The target is a SinR family protein from Eubacteriales: MKSYLISYDINRNNKNIYDLHKVIKDCSYEDTWVQCFHNLWIIKSEHDINRIYESIKDVLDANDCFLVVEITNNCDGWLETNIWDYINNTVFK

The starting binder is an antibody Fv: VH: QVQLVQSGAEVKKPGSSVKVSCKASGYSFTGYGISWVRQAPGQGLEWIGGIITNPNLPNYNAKFQGRVTITVDKSTTTAYMELSSLRSEDTAVYFCARIGTGPEEQYMDVWGQGTTVTVSS VL: DIQMTQSPSSLSASVGDRVTITCKASQSILIFLAWYQQKPGKAPKFLIYAADKLESGVPDRFSGSGSGTDFTLTISSLQPEDFATYFCQQYDDLPLTFGQGTKLEIK

The site includes helical residues Lys15, Tyr18, His21, Lys25, Asn82 and Tyr86, a strand from Trp33 to Phe37, and loop residues Arg12, Asn13 and His38. At the start, the heavy chain (HC) sets CDR-H2 against Asn82 and Tyr86 and CDR-H3 against Arg12, His21 and their neighbours, while the light chain (LC) meets Arg12, Asn13, Lys15 and Tyr18.

Binder residues carry HC or LC, and unprefixed residues are the target's. Numbering is sequential along each chain. Each step makes one or more replacements in the reference, the best design so far, and is compared with it. Structures and outcomes alike are computed, with no assay behind them.

Problem 1. Is HC E104Y a gain or a loss for binding?

Solution. A large predicted loss. HC Glu104, in CDR-H3, forms a salt bridge with Arg12, hydrogen-bonds to His38 and, through its backbone, to Tyr18, and lies against Ile17 and His21. The tyrosine variant cannot be placed reliably on the target. Losing a well-positioned negative charge is a plausible cause.

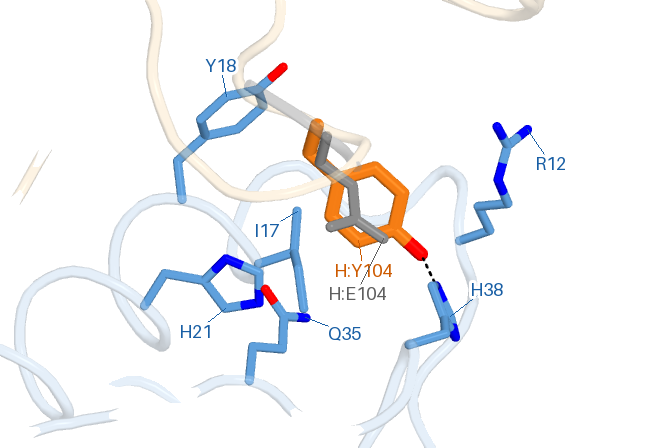
HC E104Y, with the old side chain in gray, the new one in orange, and target residues including Arg12, Tyr18, His21 and His38 in blue. Dashes in these pictures mark polar contacts in a single prediction; the discussion ignores those that don't recur across predictions.

Problem 2. A binder must be at least as good as the reference. Does HC N56G with HC E105D clear that bar?

Solution. No, it is predicted to fall far short. In the reference, the backbone of HC Asn56 in CDR-H2 bonds to Asn82, and HC Glu105 in CDR-H3 reaches both His21 and Lys25. The variant yields no trustworthy complex. Glycine may loosen its loop, or aspartate may be too short, but the two effects cannot be separated.

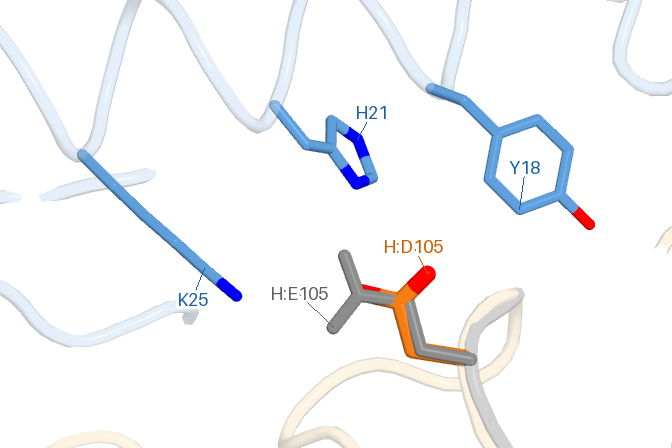
HC E105D beside target Tyr18, His21 and Lys25.

Problem 3. Does LC A50M damage binding to the target?

Solution. It does; modelled binding suffers. LC Ala50, in CDR-L2, rests against Tyr18. With methionine the binding arrangement is uncertain, so crowding by the longer side chain is only a guess.

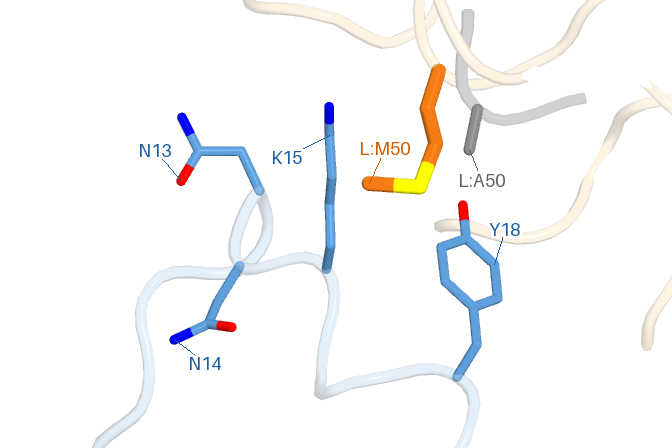
LC A50M with target Asn13, Asn14, Lys15 and Tyr18.

Problem 4. Is HC P55T with LC L30G worth pursuing for binding?

Solution. Yes, it is predicted to bind far better. HC Pro55, in CDR-H2, touches Val34, Asn82, Ile83 and Tyr86; threonine keeps Asn82 and Tyr86 and adds a backbone hydrogen bond to Asn82. In CDR-L1, LC Leu30 lies against Arg12 and Asn13, whereas glycine only grazes Asn13. Elsewhere, HC Ser28 gains a bond to Asp31 and HC Asn54 one to the Trp33 backbone. The loops may settle more comfortably, though neither replacement earns the credit alone. Both enter the reference.

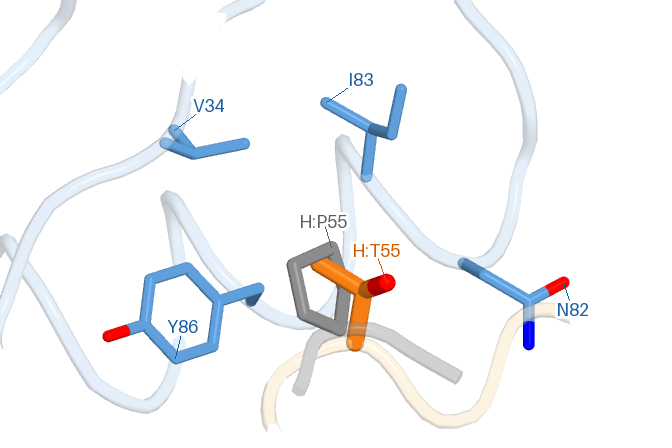
HC P55T among target Val34, Asn82, Ile83 and Tyr86.

Problem 5. Is HC P103N with HC Y107V expected to bind less well than the reference?

Solution. Yes, weaker binding is predicted. In CDR-H3, HC Pro103 only brushes Arg12 and Gln35, while asparagine hydrogen-bonds to Gln35 and His38. Valine gives up the faint touch of HC Tyr107 on Tyr18. HC Glu104 also loses its packing with Tyr18, and HC Thr55 its bond to Asn82. These losses may outweigh the new bonds.

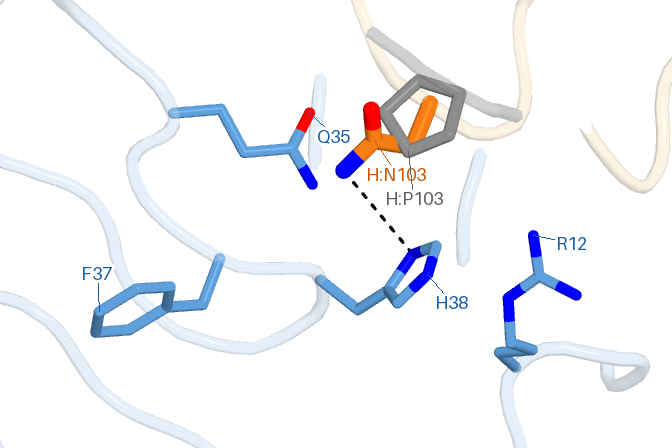
HC P103N near target Arg12, Gln35, Phe37 and His38.

Problem 6. Can one order HC N54D without worrying about losing binding?

Solution. No, computed binding drops sharply. HC Asn54, in CDR-H2, hydrogen-bonds to the Trp33 backbone and leans on Tyr86. Aspartate bonds to Tyr86 instead, and HC Leu57 loses contact with Asn82. The likely lesson is that an amide can donate a hydrogen bond to a backbone carbonyl, which a carboxylate cannot.

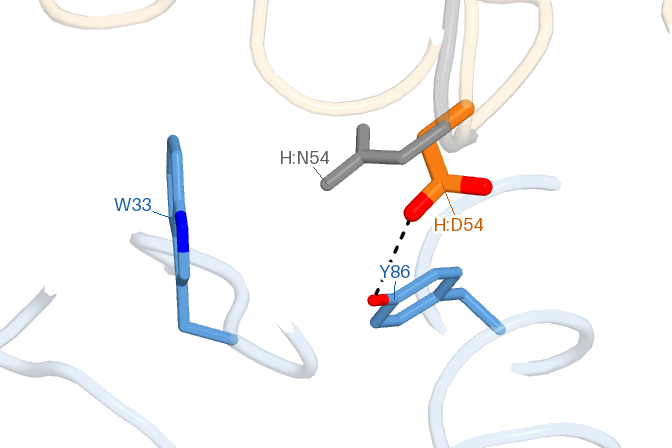
HC N54D with target Trp33 and Tyr86.

Problem 7. Is HC T55I with HC T101S a gain or a loss for binding?

Solution. A predicted gain, and both replacements are carried forward. HC Ile55 keeps threonine's contacts with Asn82 and Tyr86, and HC Ser101, in CDR-H3, still touches Trp33. A more hydrophobic side chain may suit the Tyr86 ring, but the nearly unchanged contacts do not explain the gain or show which replacement supplies it.

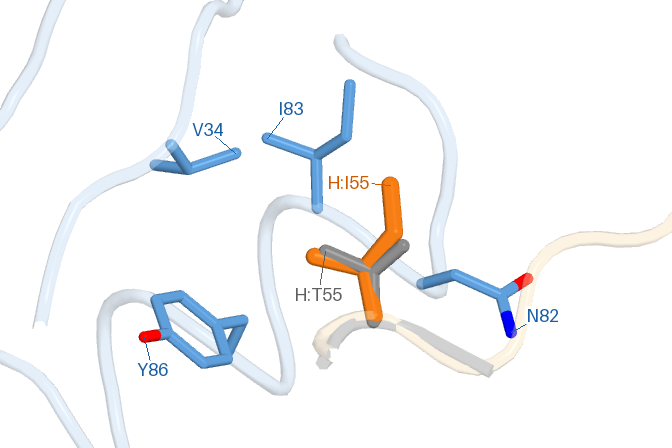
HC T55I among target Val34, Asn82, Ile83 and Tyr86.

Problem 8. Is HC E105Y with LC I29T at least as good as the reference?

Solution. Yes, it roughly matches it in prediction, and the reference stays. Tyrosine trades the Lys25 salt bridge and His21 hydrogen bond of HC Glu105 for packing against Arg12, Ile17, Tyr18 and His21. In CDR-L1, threonine drops the marginal contact of LC Ile29 with Asn13. HC Thr30 gains Asp31 while HC Ile55 loses Asn82, so the various exchanges may cancel.

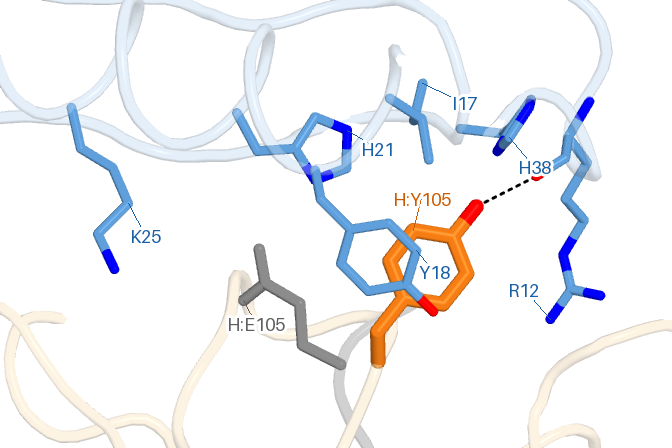
HC E105Y near target Arg12, Tyr18, His21 and Lys25.

Problem 9. Does HC E104D damage binding to the target?

Solution. It does; predicted binding suffers badly. Aspartate keeps the Arg12 salt bridge and the backbone bond to Tyr18, and bonds to His38 in place of Gln35. Such similar contacts hardly explain so large a loss. Charge alone seems insufficient, and glutamate's extra methylene may allow better geometry.

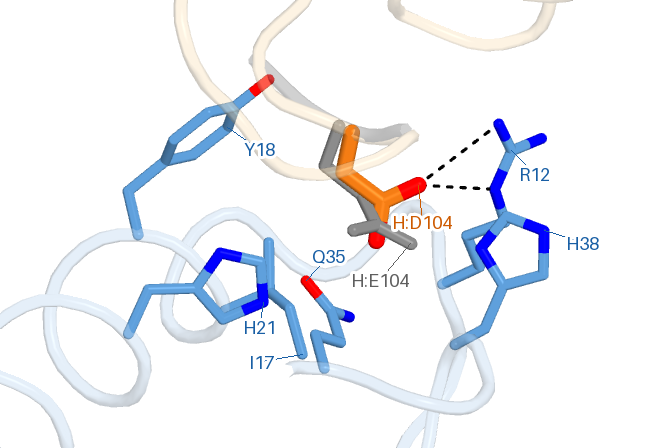
HC E104D among target Arg12, Tyr18, Gln35 and His38.

Problem 10. Is LC I31V with LC D52P worth pursuing for binding?

Solution. No, it is predicted to bind far worse. In CDR-L1, valine keeps the hold of LC Ile31 on Asn13 but no longer reaches Lys15. In CDR-L2, proline removes the salt bridge from LC Asp52 to Lys15, and LC Lys53 shifts from Lys15 to Tyr18. Releasing this target lysine probably costs much, and proline may also distort the loop.

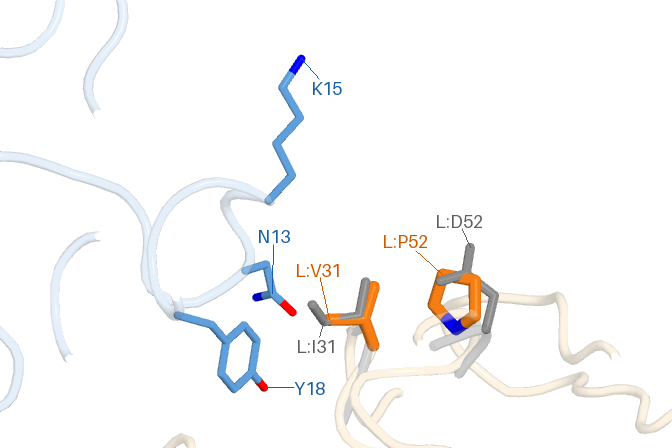
LC I31V and LC D52P with target Asn13, Lys15 and Tyr18.

Problem 11. Would HC S101Y be expected to bind less well than the reference?

Solution. Yes, weaker binding is expected. Tyrosine lies against Trp33, as HC Ser101 does. Nearby, HC Pro103 loses a backbone bond to Arg12, while HC Glu104 and HC Glu105 gain contact with Tyr18. The loop appears to shift, but the contacts give no clear cause for the loss.

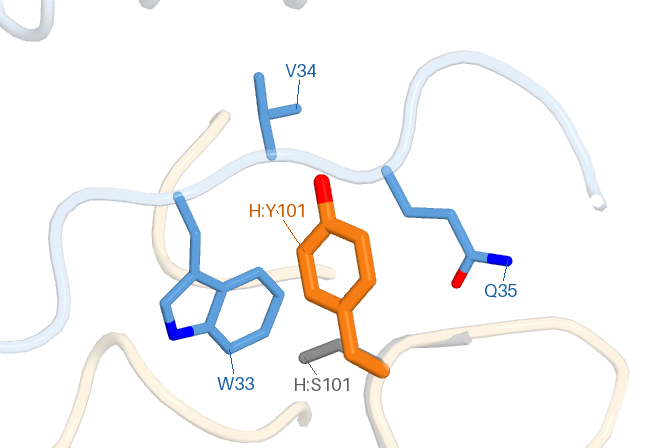
HC S101Y beside target Trp33, Val34 and Gln35.

Problem 12. Can one order HC P103F without worrying about losing binding?

Solution. Yes, binding is predicted to improve, and this variant becomes the reference. The backbone bond from HC Pro103 to Arg12 gives way to one with Gln35, and the phenyl ring spreads over Gln35, Cys36, Phe37 and His38. In CDR-H1, HC Thr30 and HC Gly31 gain bonds to Asp31, although HC Ile55 leaves Asn82. Similar new bonds appear with asparagine in step 5, so the ring's broader cover of the strand is the likelier benefit.

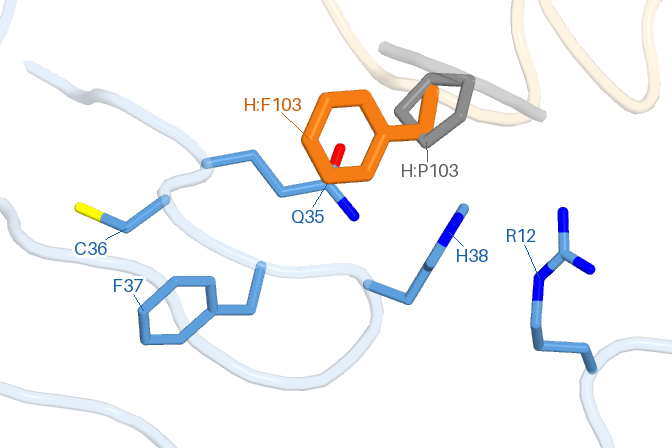
HC P103F with target Gln35, Cys36, Phe37 and His38.

Problem 13. Is HC T30R with HC I55F a gain or a loss for binding?

Solution. A large computed loss. HC Thr30 bonds to Asp31, whereas arginine turns to Glu30 and forms a salt bridge. HC Phe55 keeps isoleucine's contacts with Val34 and Tyr86 and adds a backbone bond to Asn82. However, HC Gly31 loses its bond to Asp31, HC Asn54 to Trp33, and HC Ser101 to Lys25. Either larger side chain could be displacing these neighbours.

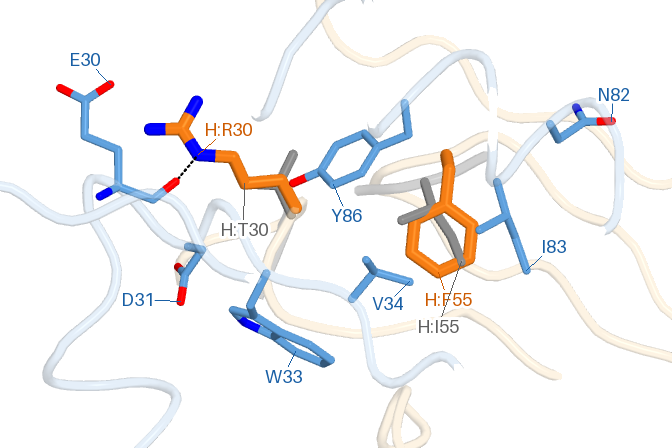
HC I55F and HC T30R with target Glu30, Asp31, Val34, Asn82 and Tyr86.

Problem 14. Does HC S101Y with LC D52N clear the bar set by the reference?

Solution. Yes, predicted binding is about equal, though neither replacement is kept. HC Ser101 now bonds to Lys25; tyrosine holds Lys25 through its backbone, bonds to the Trp33 backbone and nestles against Trp33, Val34 and Trp41. LC Asn52 reduces the Lys15 salt bridge to a hydrogen bond. A gain may offset a loss, but the reference has changed since step 11, so tyrosine's own effect here is unknown.

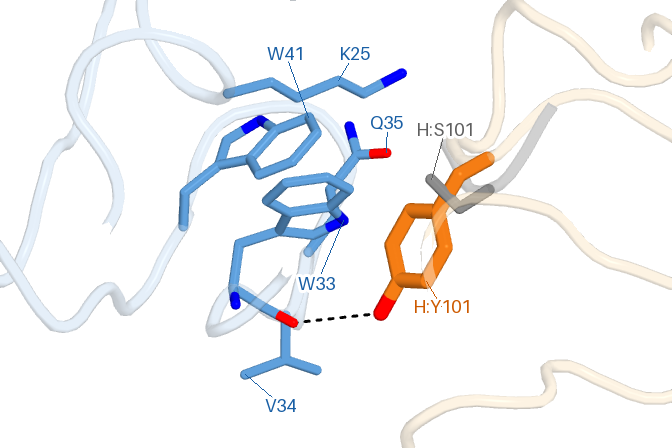
HC S101Y among target Lys25, Trp33, Val34 and Trp41.

Problem 15. Does HC G102Y with HC E104H damage binding to the target?

Solution. It does; modelled binding weakens. In CDR-H3, HC Gly102 and the tyrosine replacing it both merely skim Gln35. HC His104 keeps only the backbone bond to Tyr18, giving up glutamate's Arg12 salt bridge and its bonds to His21, Gln35 and His38. That lost network is the likelier cause, though this step does not isolate it.

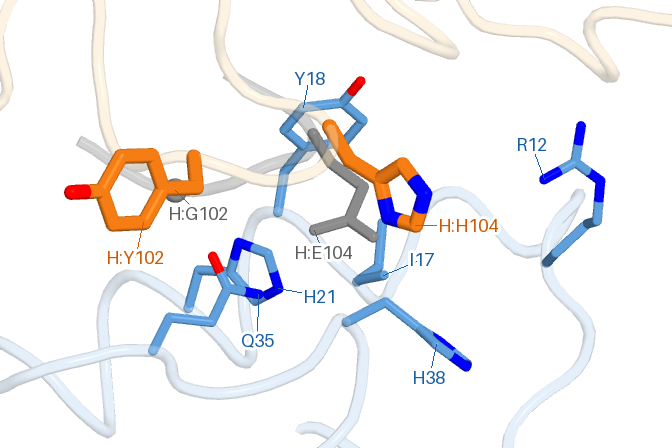
HC E104H and HC G102Y near target Arg12, His21, Gln35 and His38.

Problem 16. Is HC S101E with HC E104I worth pursuing for binding?

Solution. No, it is expected to bind far worse. HC Glu101 loses serine's bond to Lys25, despite its complementary charge, and scarcely reaches Trp33. HC Ile104 fits against Ile17, Tyr18 and His21, but a hydrocarbon cannot reproduce glutamate's salt bridge or side-chain hydrogen bonds. HC Thr30 and HC Gly31 also let go of Asp31.

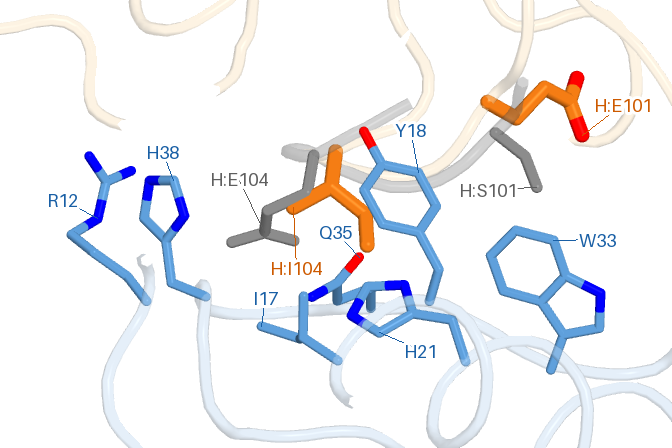
HC E104I and HC S101E with target Arg12, Ile17, Tyr18, His21 and Trp33.

Problem 17. Is LC I31Q with LC A50S expected to bind less well than the reference?

Solution. Yes, weaker binding is predicted. LC Ile31 and LC Ala50 offer nonpolar surface to Lys15. Glutamine and serine both hydrogen-bond to it, while staying against Asn13 and Tyr18 respectively, and HC Ser101 loses its bond to Lys25. The new bonds may not repay the cost of stripping water from polar groups.

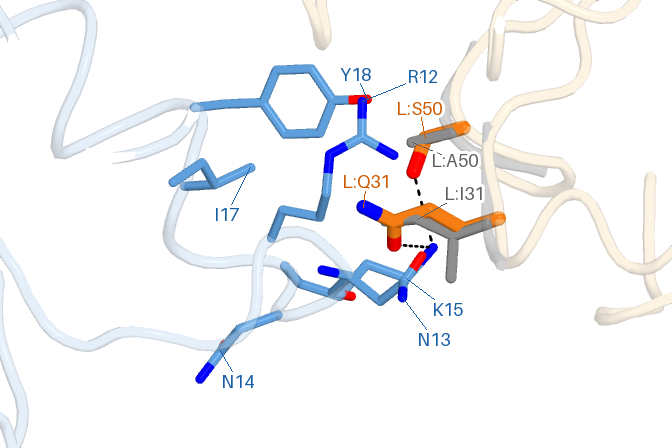
LC I31Q and LC A50S beside target Asn13, Lys15 and Tyr18.

Problem 18. Can one order LC A50Y without worrying about losing binding?

Solution. No, predicted binding drops. LC Ala50 touches Lys15 and Tyr18, but tyrosine keeps only Tyr18. HC Glu104 also loses its packing with Arg12 and Ile17 and its backbone bond to Tyr18. Together with step 3, this suggests little room for bulk, which here seems to disturb CDR-H3.

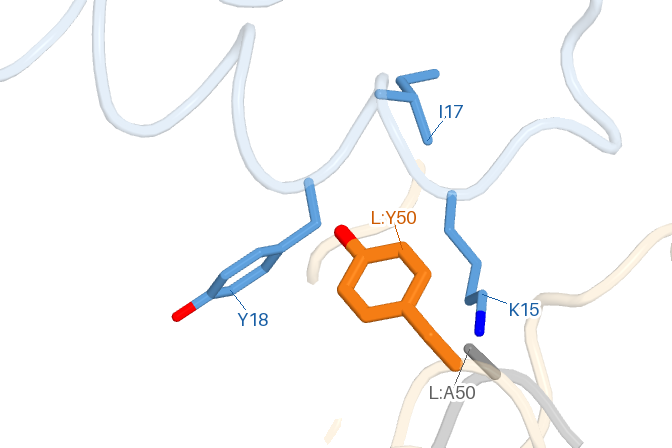
LC A50Y with target Lys15, Ile17 and Tyr18.

The best design overall is the reference reached in step 12: VH: QVQLVQSGAEVKKPGSSVKVSCKASGYSFTGYGISWVRQAPGQGLEWIGGIITNINLPNYNAKFQGRVTITVDKSTTTAYMELSSLRSEDTAVYFCARIGSGFEEQYMDVWGQGTTVTVSS VL: DIQMTQSPSSLSASVGDRVTITCKASQSIGIFLAWYQQKPGKAPKFLIYAADKLESGVPDRFSGSGSGTDFTLTISSLQPEDFATYFCQQYDDLPLTFGQGTKLEIK

It carries HC P55I, HC T101S, HC P103F and LC L30G. Its interface is modelled with confidence, and it is predicted to bind far better than the starting Fv.

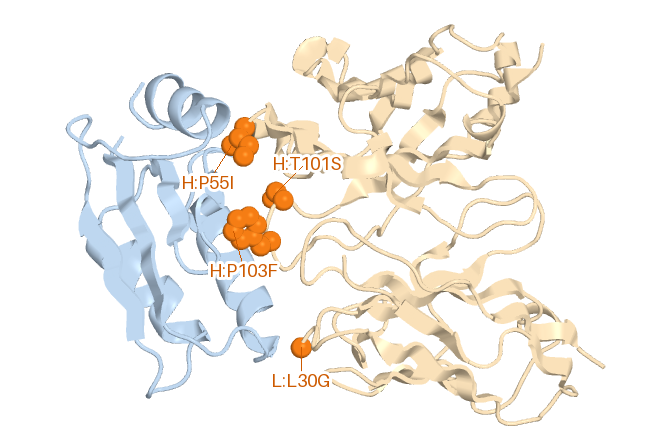
The whole final complex, with the target pale blue, the binder pale orange and side chains that differ from the start as orange spheres.

The predictions favor, above all, glutamate at HC 104, where it reaches Arg12, His21, Gln35 and His38. Every variant that replaces it fares worse, even with aspartate. Other acids pair with the target's basic residues: HC Glu105 with Lys25, LC Asp52 with Lys15 and LC Asp92 with Arg12. The first two seem less strict, since paired replacements containing HC Tyr105 or LC Asn52 break even.

Around this core, the predictions favor phenylalanine at HC 103 to cover the strand, asparagine at HC 54 for the Trp33 backbone, and small, nonpolar alanine at LC 50 beside Tyr18. Isoleucine at HC 55 and LC 31, threonine at HC 30, serine at HC 101 and glycine at LC 30 also belong to the favored design, though their support comes mostly from paired replacements. The things to avoid are bulk at LC 50, an acid at HC 54, and changes that release Lys15 or pull CDR-H1 from Asp31. Added hydrogen bonds alone are a poor guide, as several variants gain them and still lose predicted binding.